User: The target is an antibiotic biosynthesis monooxygenase from Streptomyces: MTGDHRVLTLMWEARAPEGRGPDLLEWTRTRATELPDGPSAPLRTELFQAPQDRVLCLTWWRPEDGPDLPELPEPPPELITRAVHRWRFESVEVLAGT

The starting binder is an antibody Fv: VH: EVQLVESGGGLVQPGGSLRLSCAASEFNLSKSYVSWVRQAPGKGLEWVSVISRKIFSLYADSVKGRFTISRDNSKNTLYLQMNSLRAEDTGVYYCARWEERGLRYWGQGTLVTVSS VL: DIQMTQSPSSLSASVGDRVTITCQASQDIESELNWYQQKPGKAPKLLIFDATSLETGVPSRFSASGSGTDFTFTISSLQPEDIATYYCHQDDEWPWTFGQGTRLEIK

Co-folded model of the target and the binder:
Amino acid sequence: MTGDHRVLTLMWEARAPEGRGPDLLEWTRTRATELPDGPSAPLRTELFQAPQDRVLCLTWWRPEDGPDLPELPEPPPELITRAVHRWRFESVEVLAGT
Amino acid sequence: EVQLVESGGGLVQPGGSLRLSCAASEFNLSKSYVSWVRQAPGKGLEWVSVISRKIFSLYADSVKGRFTISRDNSKNTLYLQMNSLRAEDTGVYYCARWEERGLRYWGQGTLVTVSS
Amino acid sequence: DIQMTQSPSSLSASVGDRVTITCQASQDIESELNWYQQKPGKAPKLLIFDATSLETGVPSRFSASGSGTDFTFTISSLQPEDIATYYCHQDDEWPWTFGQGTRLEIK
Repeated sequence: MTGDHRVLTLMWEARAPEGRGPDLLEWTRTRATELPDGPSAPLRTELFQAPQDRVLCLTWWRPEDGPDLPELPEPPPELITRAVHRWRFESVEVLAGT
Repeated sequence: EVQLVESGGGLVQPGGSLRLSCAASEFNLSKSYVSWVRQAPGKGLEWVSVISRKIFSLYADSVKGRFTISRDNSKNTLYLQMNSLRAEDTGVYYCARWEERGLRYWGQGTLVTVSS
Repeated sequence: DIQMTQSPSSLSASVGDRVTITCQASQDIESELNWYQQKPGKAPKLLIFDATSLETGVPSRFSASGSGTDFTFTISSLQPEDIATYYCHQDDEWPWTFGQGTRLEIK
């Protein structure tokens, strides 16, 4: 994942109304299954939850998949309290867990 | 550089209508939240409306049912249809793009005057 | 709705002075607080985002601190071009709300 090819990571983060975090997570899970599959699938997709009804989705992509990468849409307005936070990262190093 | 240019302001009587436009360049409006923010003469900034990347929209309570935000992607232009205008709607209307963290790009505004 | 209370409403200071403006949110907004400068007759300009981060191209004499409900904006050495009205703005929760503004003048 390093060297001349830089893997791209898309960050997608949303916050739900109090108590609606599980609904937002399920909505996000469903939208994530609609990303391309097979040869065009992201390298990895991970869903995260955090306190205060937050959901994070990260997708990793090959450099040749861009520049117009598939993105998760916005949730319905009743599932979020604010604008979705989006950011694009380039993977610079993977550190082994040993 | 991202550029936002508002137009369509003017003088209108109470109860009248106006449609504001915000033309964008060097940025695709469908790729972010875009908002209308207004400022009455000598007063502070007031959020009016926002449209999402996927055509849902939200409004300040003071304009709900009277104003409609919309976007024409083929023209890369945001609109604000203002109906049943009131004197308190008088002000400069800015188009502003929320860029991940705050309203990073602003137009120069267009003046709406609602007066008899 | 989150109410933003800004202090002072107006301020007069000399070139070179340290200027401090405060903003208080009616509830915890974490670090979702932005600061804008608006010069007379111009659109607002983003100076600070996420409570403490300087926007690209903003001079280092501008800084900000705080989290939760209490936020501070500082100009370390006032310059003539800093004549403006300054606004805080929360984007933690709709509806987005602004402080009432602080008009800064140079004596």

Where does it sit?

Reply: Mainly along the target's loop from I80 to V84 and the strand from H85 to W87. The heavy chain also reaches an acidic stretch, D68, E71 and E74, and the helical P77, while the light chain faces R15, T81 and R82. Numbering is sequential along each chain. Every structure and outcome here is computed; none is measured.

User: What does heavy S52A/E100N do to the starting design?

Reply: The modelled interaction gets stronger, and this variant becomes the incumbent. In CDR-H3, E100 lay against the target's R86 and W87. N100 keeps W87 and adds hydrogen bonds involving the backbone at H85 and R86, which suits an amide beside a strand. In CDR-H2, A52 only grazes the target's E74, where serine sat snugly. Heavy Y33 gains a hydrogen bond to E74, while heavy R53 loses its backbone bond there. Neither swap can be credited alone.

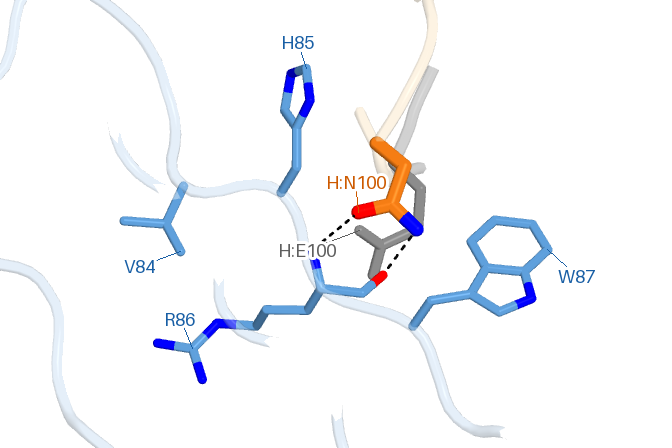
Heavy E100N beside target V84 to W87, with the old side chain gray, the new one orange and target residues blue. Throughout, dashed lines are the polar contacts of just the one model drawn; only those that persist from model to model count as bonds in the text.

User: What about heavy Y33I?

Reply: Predicted binding is much weaker. This CDR-H1 tyrosine rests against the target's E74 and A83 and hydrogen-bonds to E74 and the V84 backbone. Isoleucine has neither ring nor hydroxyl. The variant cannot be placed reliably, so its contacts are unknown.

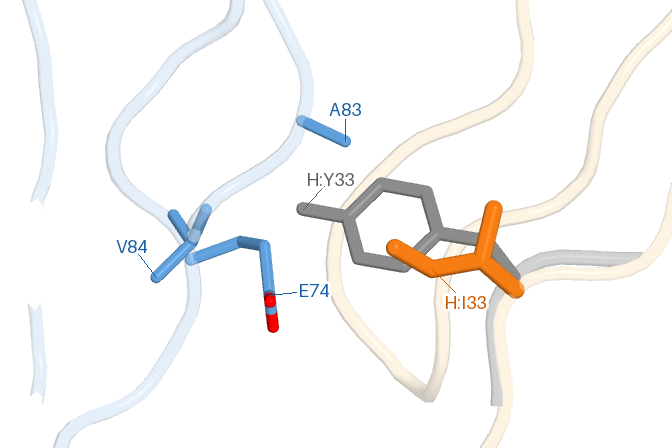
Heavy Y33I laid onto the earlier design's pose, with target E74, A83 and V84.

User: And light D92N, in CDR-L3?

Reply: Predicted binding is essentially unchanged, so the incumbent stays. D92 forms salt bridges with the target's R15 and R82, and its backbone hydrogen-bonds to R15. Asparagine meets the same arginines with neutral hydrogen bonds, which apparently serve about as well.

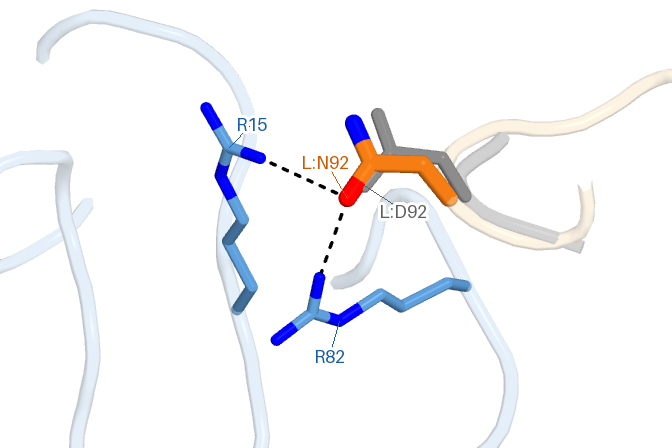
Light D92N with target R15 and R82.

User: How does heavy S57T fare?

Reply: It scores above the incumbent and replaces it. S57, in CDR-H2, had no steady contact, and threonine only brushes the target's P77. Meanwhile heavy L58 settles against P77 and heavy I55 leaves E74. The branched side chain may adjust the loop's shape, so the benefit is probably indirect.

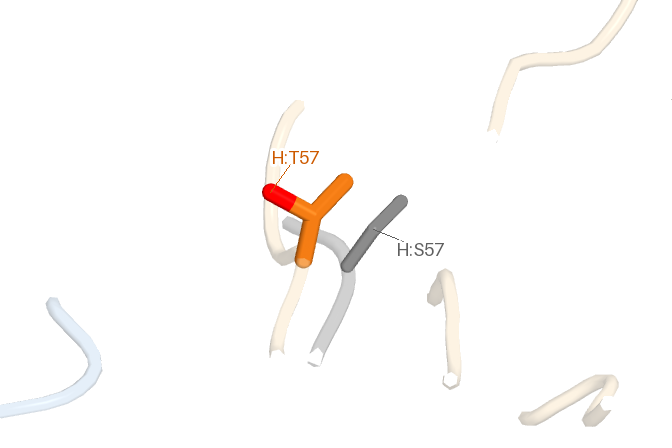
Heavy S57T, with no target residue close enough to be drawn.

User: What happens with heavy F56Y next door?

Reply: The modelled interaction gets far weaker. Either ring lies against the target's E74, P77 and I80, but with tyrosine, heavy R53 loses its salt bridge to E74 and heavy L58 comes off P77. The hydroxyl may fit poorly in this largely nonpolar patch and displace its neighbours.

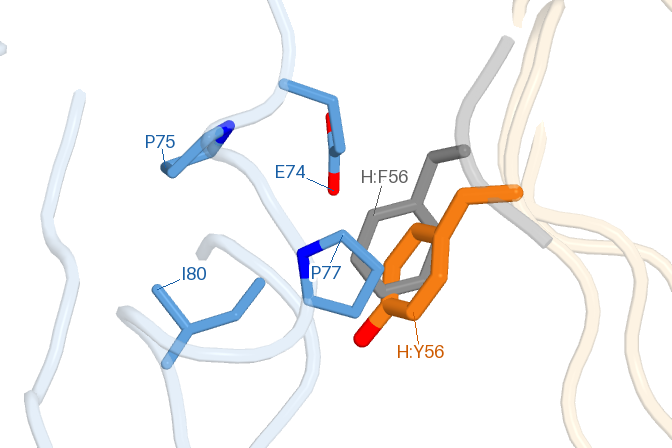
Heavy F56Y with target E74, P75, P77 and I80.

User: What does light D92N do with heavy T57 in place?

Reply: It scores level with the incumbent and is not kept. The backbone bond to the target's R15 survives, and a hydrogen bond to R82 replaces the aspartate's charge pairing. Light E30 picks up a salt bridge with R15, which may compensate.

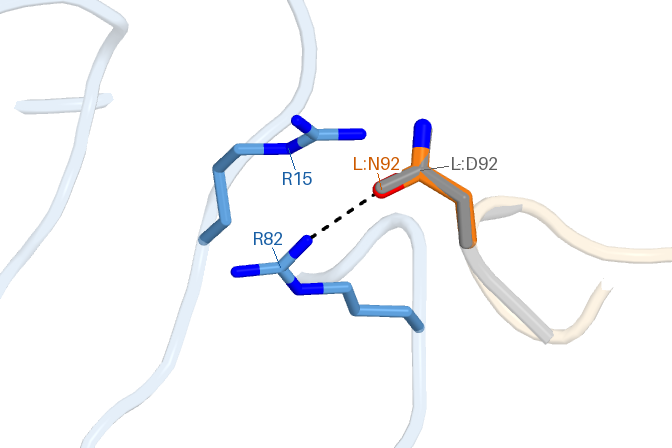
Light D92N beside the target arginines R15 and R82.

User: And heavy Y33F?

Reply: This swap is predicted to weaken binding greatly, and no dependable placement emerges. Phenylalanine keeps the ring and lacks only the hydroxyl. Together with the isoleucine result, that suggests the tyrosine's hydrogen bonds to the target's E74 and V84 backbone anchor the complex.

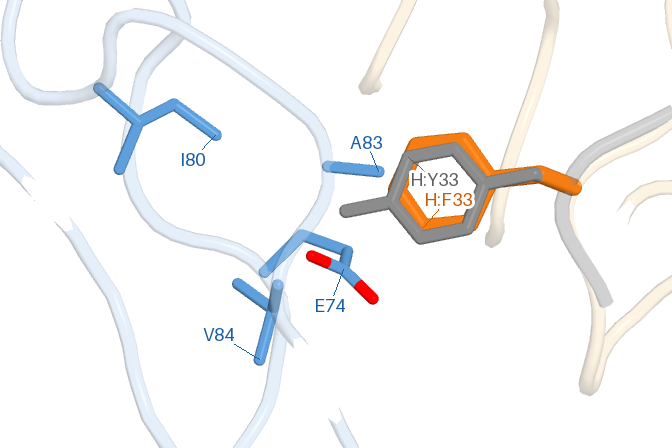
Heavy Y33F with target E74, I80, A83 and V84.

User: What about light E93V?

Reply: Predicted binding is reduced. This CDR-L3 glutamate only skims the target's R15, T81 and R82, and valine skims just R15 and T81. Such faint contacts do not explain the drop, though a short, branched side chain might suit the loop less well.

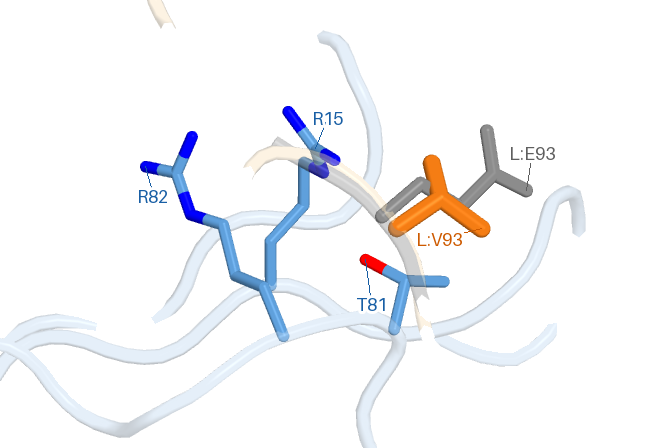
Light E93V with target R15, T81 and R82.

User: And light E32F, in CDR-L1?

Reply: Predicted binding is stronger, making this the new incumbent. E32 had a salt bridge with the target's R82 in the starting design, but by now it hardly reaches R82 or H85. Phenylalanine lies against R82, and an aromatic face is a good partner for arginine's flat, charged end and long stem. Light E30 also switches its salt bridge from the target's R54 to R15, which may contribute.

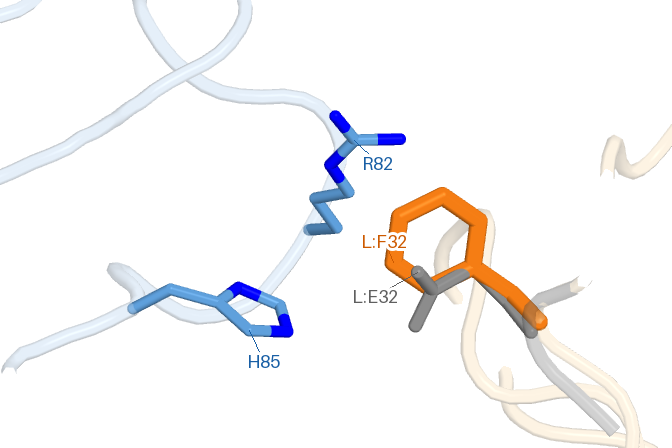
Light E32F with target R82 and H85.

User: What does light E93Y do?

Reply: It leaves predicted binding about the same and is not carried forward. Tyrosine rests against the target's R15 and T81, which glutamate only grazed, yet the closer contact brings no net gain. Since tyrosine is tolerated, lost charge alone seems unlikely to explain the valine result.

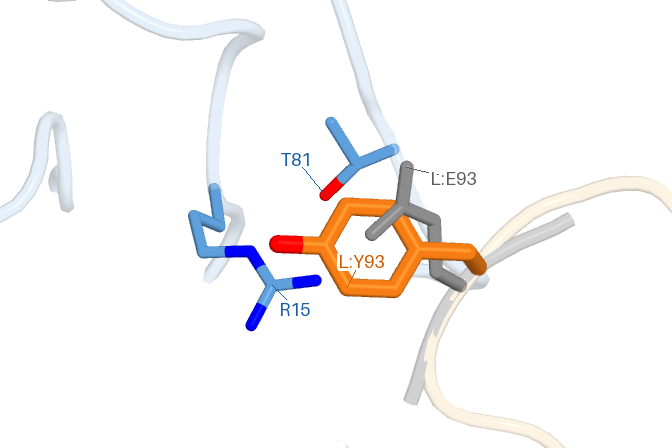
Light E93Y with target R15 and T81.

User: How about heavy L58M/light F32W?

Reply: The variant scores far below the incumbent. M58 still meets the target's P77, and W32 still meets R82. Elsewhere, light E93 gains contact with T81, but heavy W98 loses H85, heavy R101 loses W87, and light E30 loses its salt bridge with R15. The bulkier tryptophan might push CDR-H3 off the strand, although either swap could be responsible.

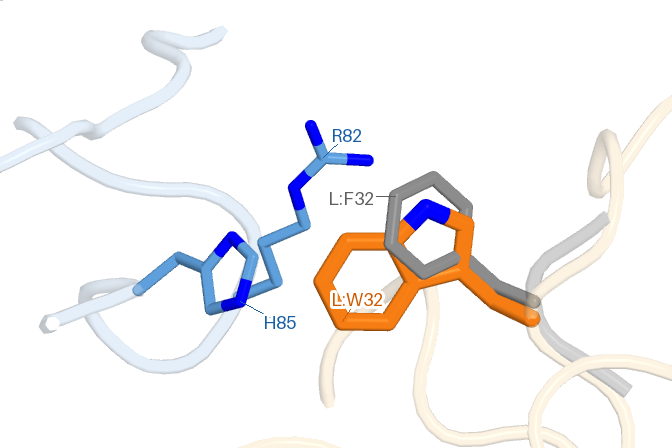
Light F32W with target R82 and H85.

User: And heavy Y33H/R53D?

Reply: Predicted binding is sharply reduced. Histidine keeps the hydrogen bond to the target's E74 and the contact with E74 and A83, but loses the bond to the V84 backbone. R53 formed salt bridges with E71 and E74, despite lying near the like-charged R86. Aspartate reverses that, pairing with R86 but putting negative charge near E74, even as it touches P73 and bonds to the E74 backbone. Heavy L58 also leaves P77. Both swaps plausibly cost something, and their shares cannot be separated.

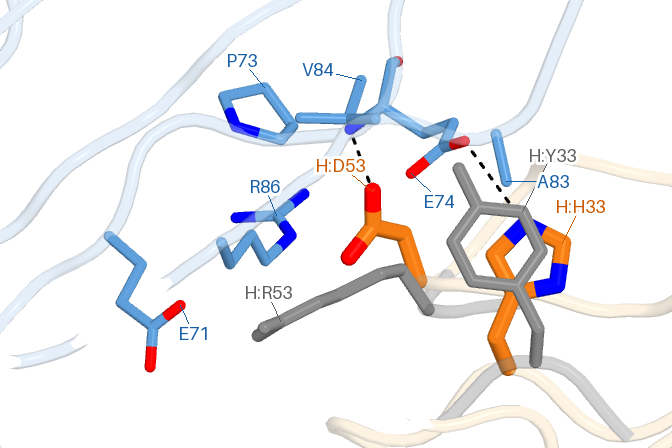
Heavy Y33H/R53D with target E71, P73, E74, A83, V84 and R86.

User: What happens with heavy N100G?

Reply: The modelled interaction gets weaker. Asparagine lies against the target's H85 and W87 and hydrogen-bonds to the R86 backbone, whereas glycine keeps only a faint touch on H85. Heavy R53 also sits less closely against E74. The asparagine side chain seems to help hold CDR-H3 against the strand.

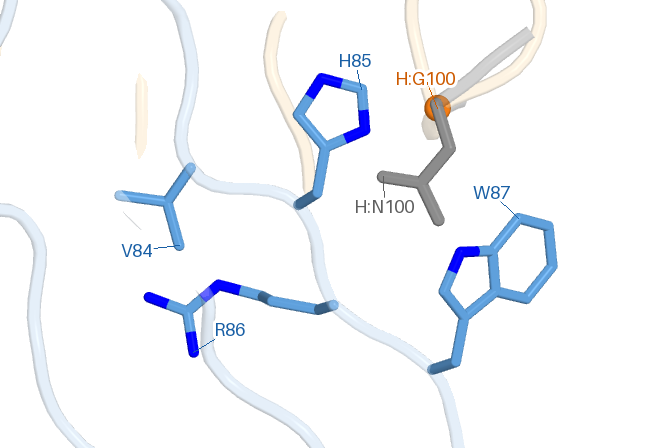
Heavy N100G with target V84, H85, R86 and W87.

User: And light D92H?

Reply: It scores below the incumbent. Histidine hydrogen-bonds to the target's R15, but the salt bridges and backbone bond are gone, and R82 is no longer engaged. Asparagine is tolerated without a charge, so the likelier problem is that the larger ring cannot span these arginines.

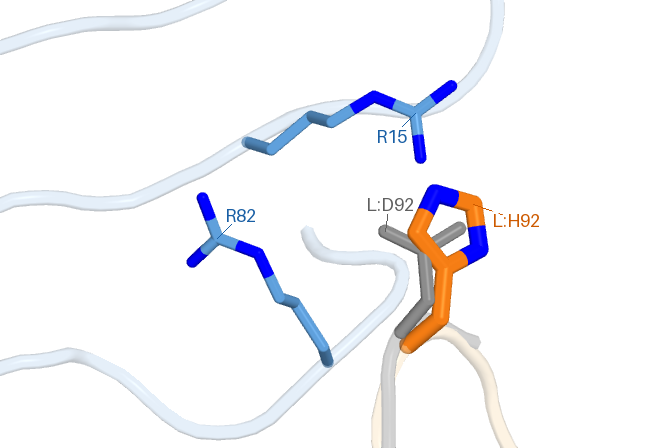
Light D92H with target R15 and R82.

User: What about heavy N100W?

Reply: This swap is predicted to weaken binding. Tryptophan covers the target's H85 and W87, reaches M11, and bonds to H85 through its own backbone, but the hydrogen bond to the R86 backbone disappears. Heavy R101 trades its contact with W87 for a hydrogen bond to H85. Glycine also loses the R86 bond, suggesting that it matters more than added surface.

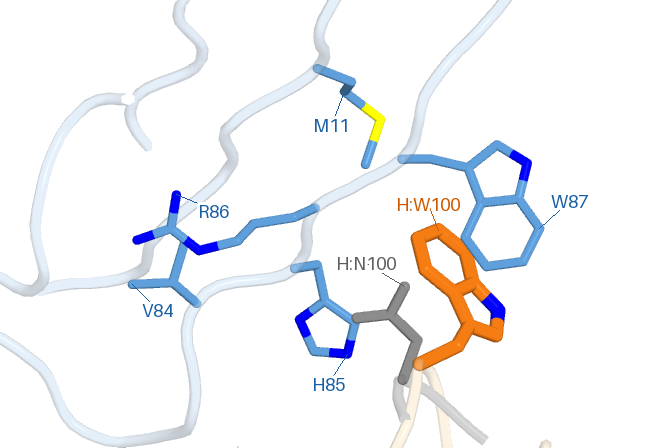
Heavy N100W with target M11 and V84 to W87.

User: What does light D92N do alongside light F32?

Reply: Predicted binding is again about unchanged, and aspartate stays. Asparagine keeps the backbone bond to the target's R15 and replaces the salt bridges with hydrogen bonds to R15 and R82. Light E30 gains a salt bridge with R82, perhaps making up for the missing charge.

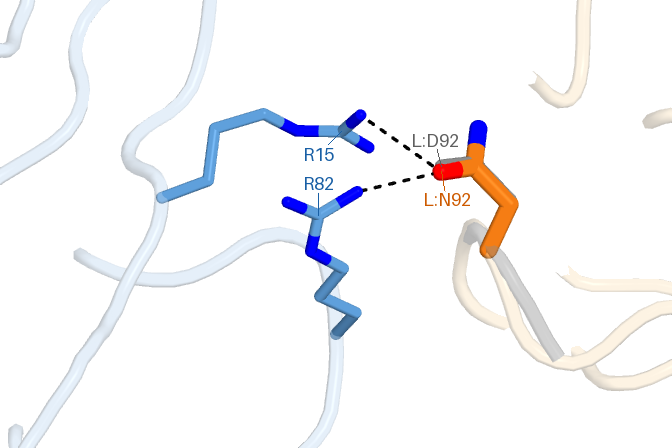
Light D92N facing target R15 and R82.

User: Which design comes out best overall?

Reply: The one carrying heavy S52A/S57T/E100N and light E32F. It scores far above the start, with moderate confidence in its predicted interface: VH: EVQLVESGGGLVQPGGSLRLSCAASEFNLSKSYVSWVRQAPGKGLEWVSVIARKIFTLYADSVKGRFTISRDNSKNTLYLQMNSLRAEDTGVYYCARWENRGLRYWGQGTLVTVSS VL: DIQMTQSPSSLSASVGDRVTITCQASQDIESFLNWYQQKPGKAPKLLIFDATSLETGVPSRFSASGSGTDFTFTISSLQPEDIATYYCHQDDEWPWTFGQGTRLEIK

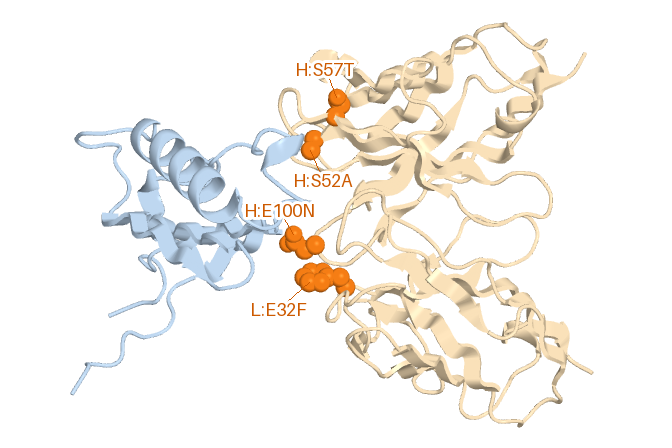
The whole final complex, with the target pale blue, the binder pale orange and side chains that differ from the start as orange spheres.

User: What does this target want from a binder?

Reply: The predictions favor tyrosine at heavy 33, bonding to the target's E74 and V84 backbone, and phenylalanine at heavy 56 against P77 and I80, supported by heavy T57 and L58. Along the H85 to W87 strand, they favor a compact amide at heavy 100 that reaches the R86 backbone. Around R15 and R82, they favor phenylalanine at light 32 and a small hydrogen-bonding side chain, aspartate or asparagine, at light 92.

The best model also pairs heavy K31 with D68, heavy R53 with E71 and E74, and light E30 with R15. It sets heavy W98 against A83 and H85, heavy R101 against W87, and light W94 along T81 to A83. None of these binder residues is swapped alone, so their individual worth is uncertain.

The predictions argue against removing the hydroxyl at heavy 33 or adding one at heavy 56, against glycine or tryptophan at heavy 100, and against histidine at light 92 or valine at light 93. They also disfavor the combinations heavy Y33H/R53D and heavy L58M/light F32W. Overall, they favor well-placed hydrogen bonds and closely fitting rings over extra bulk.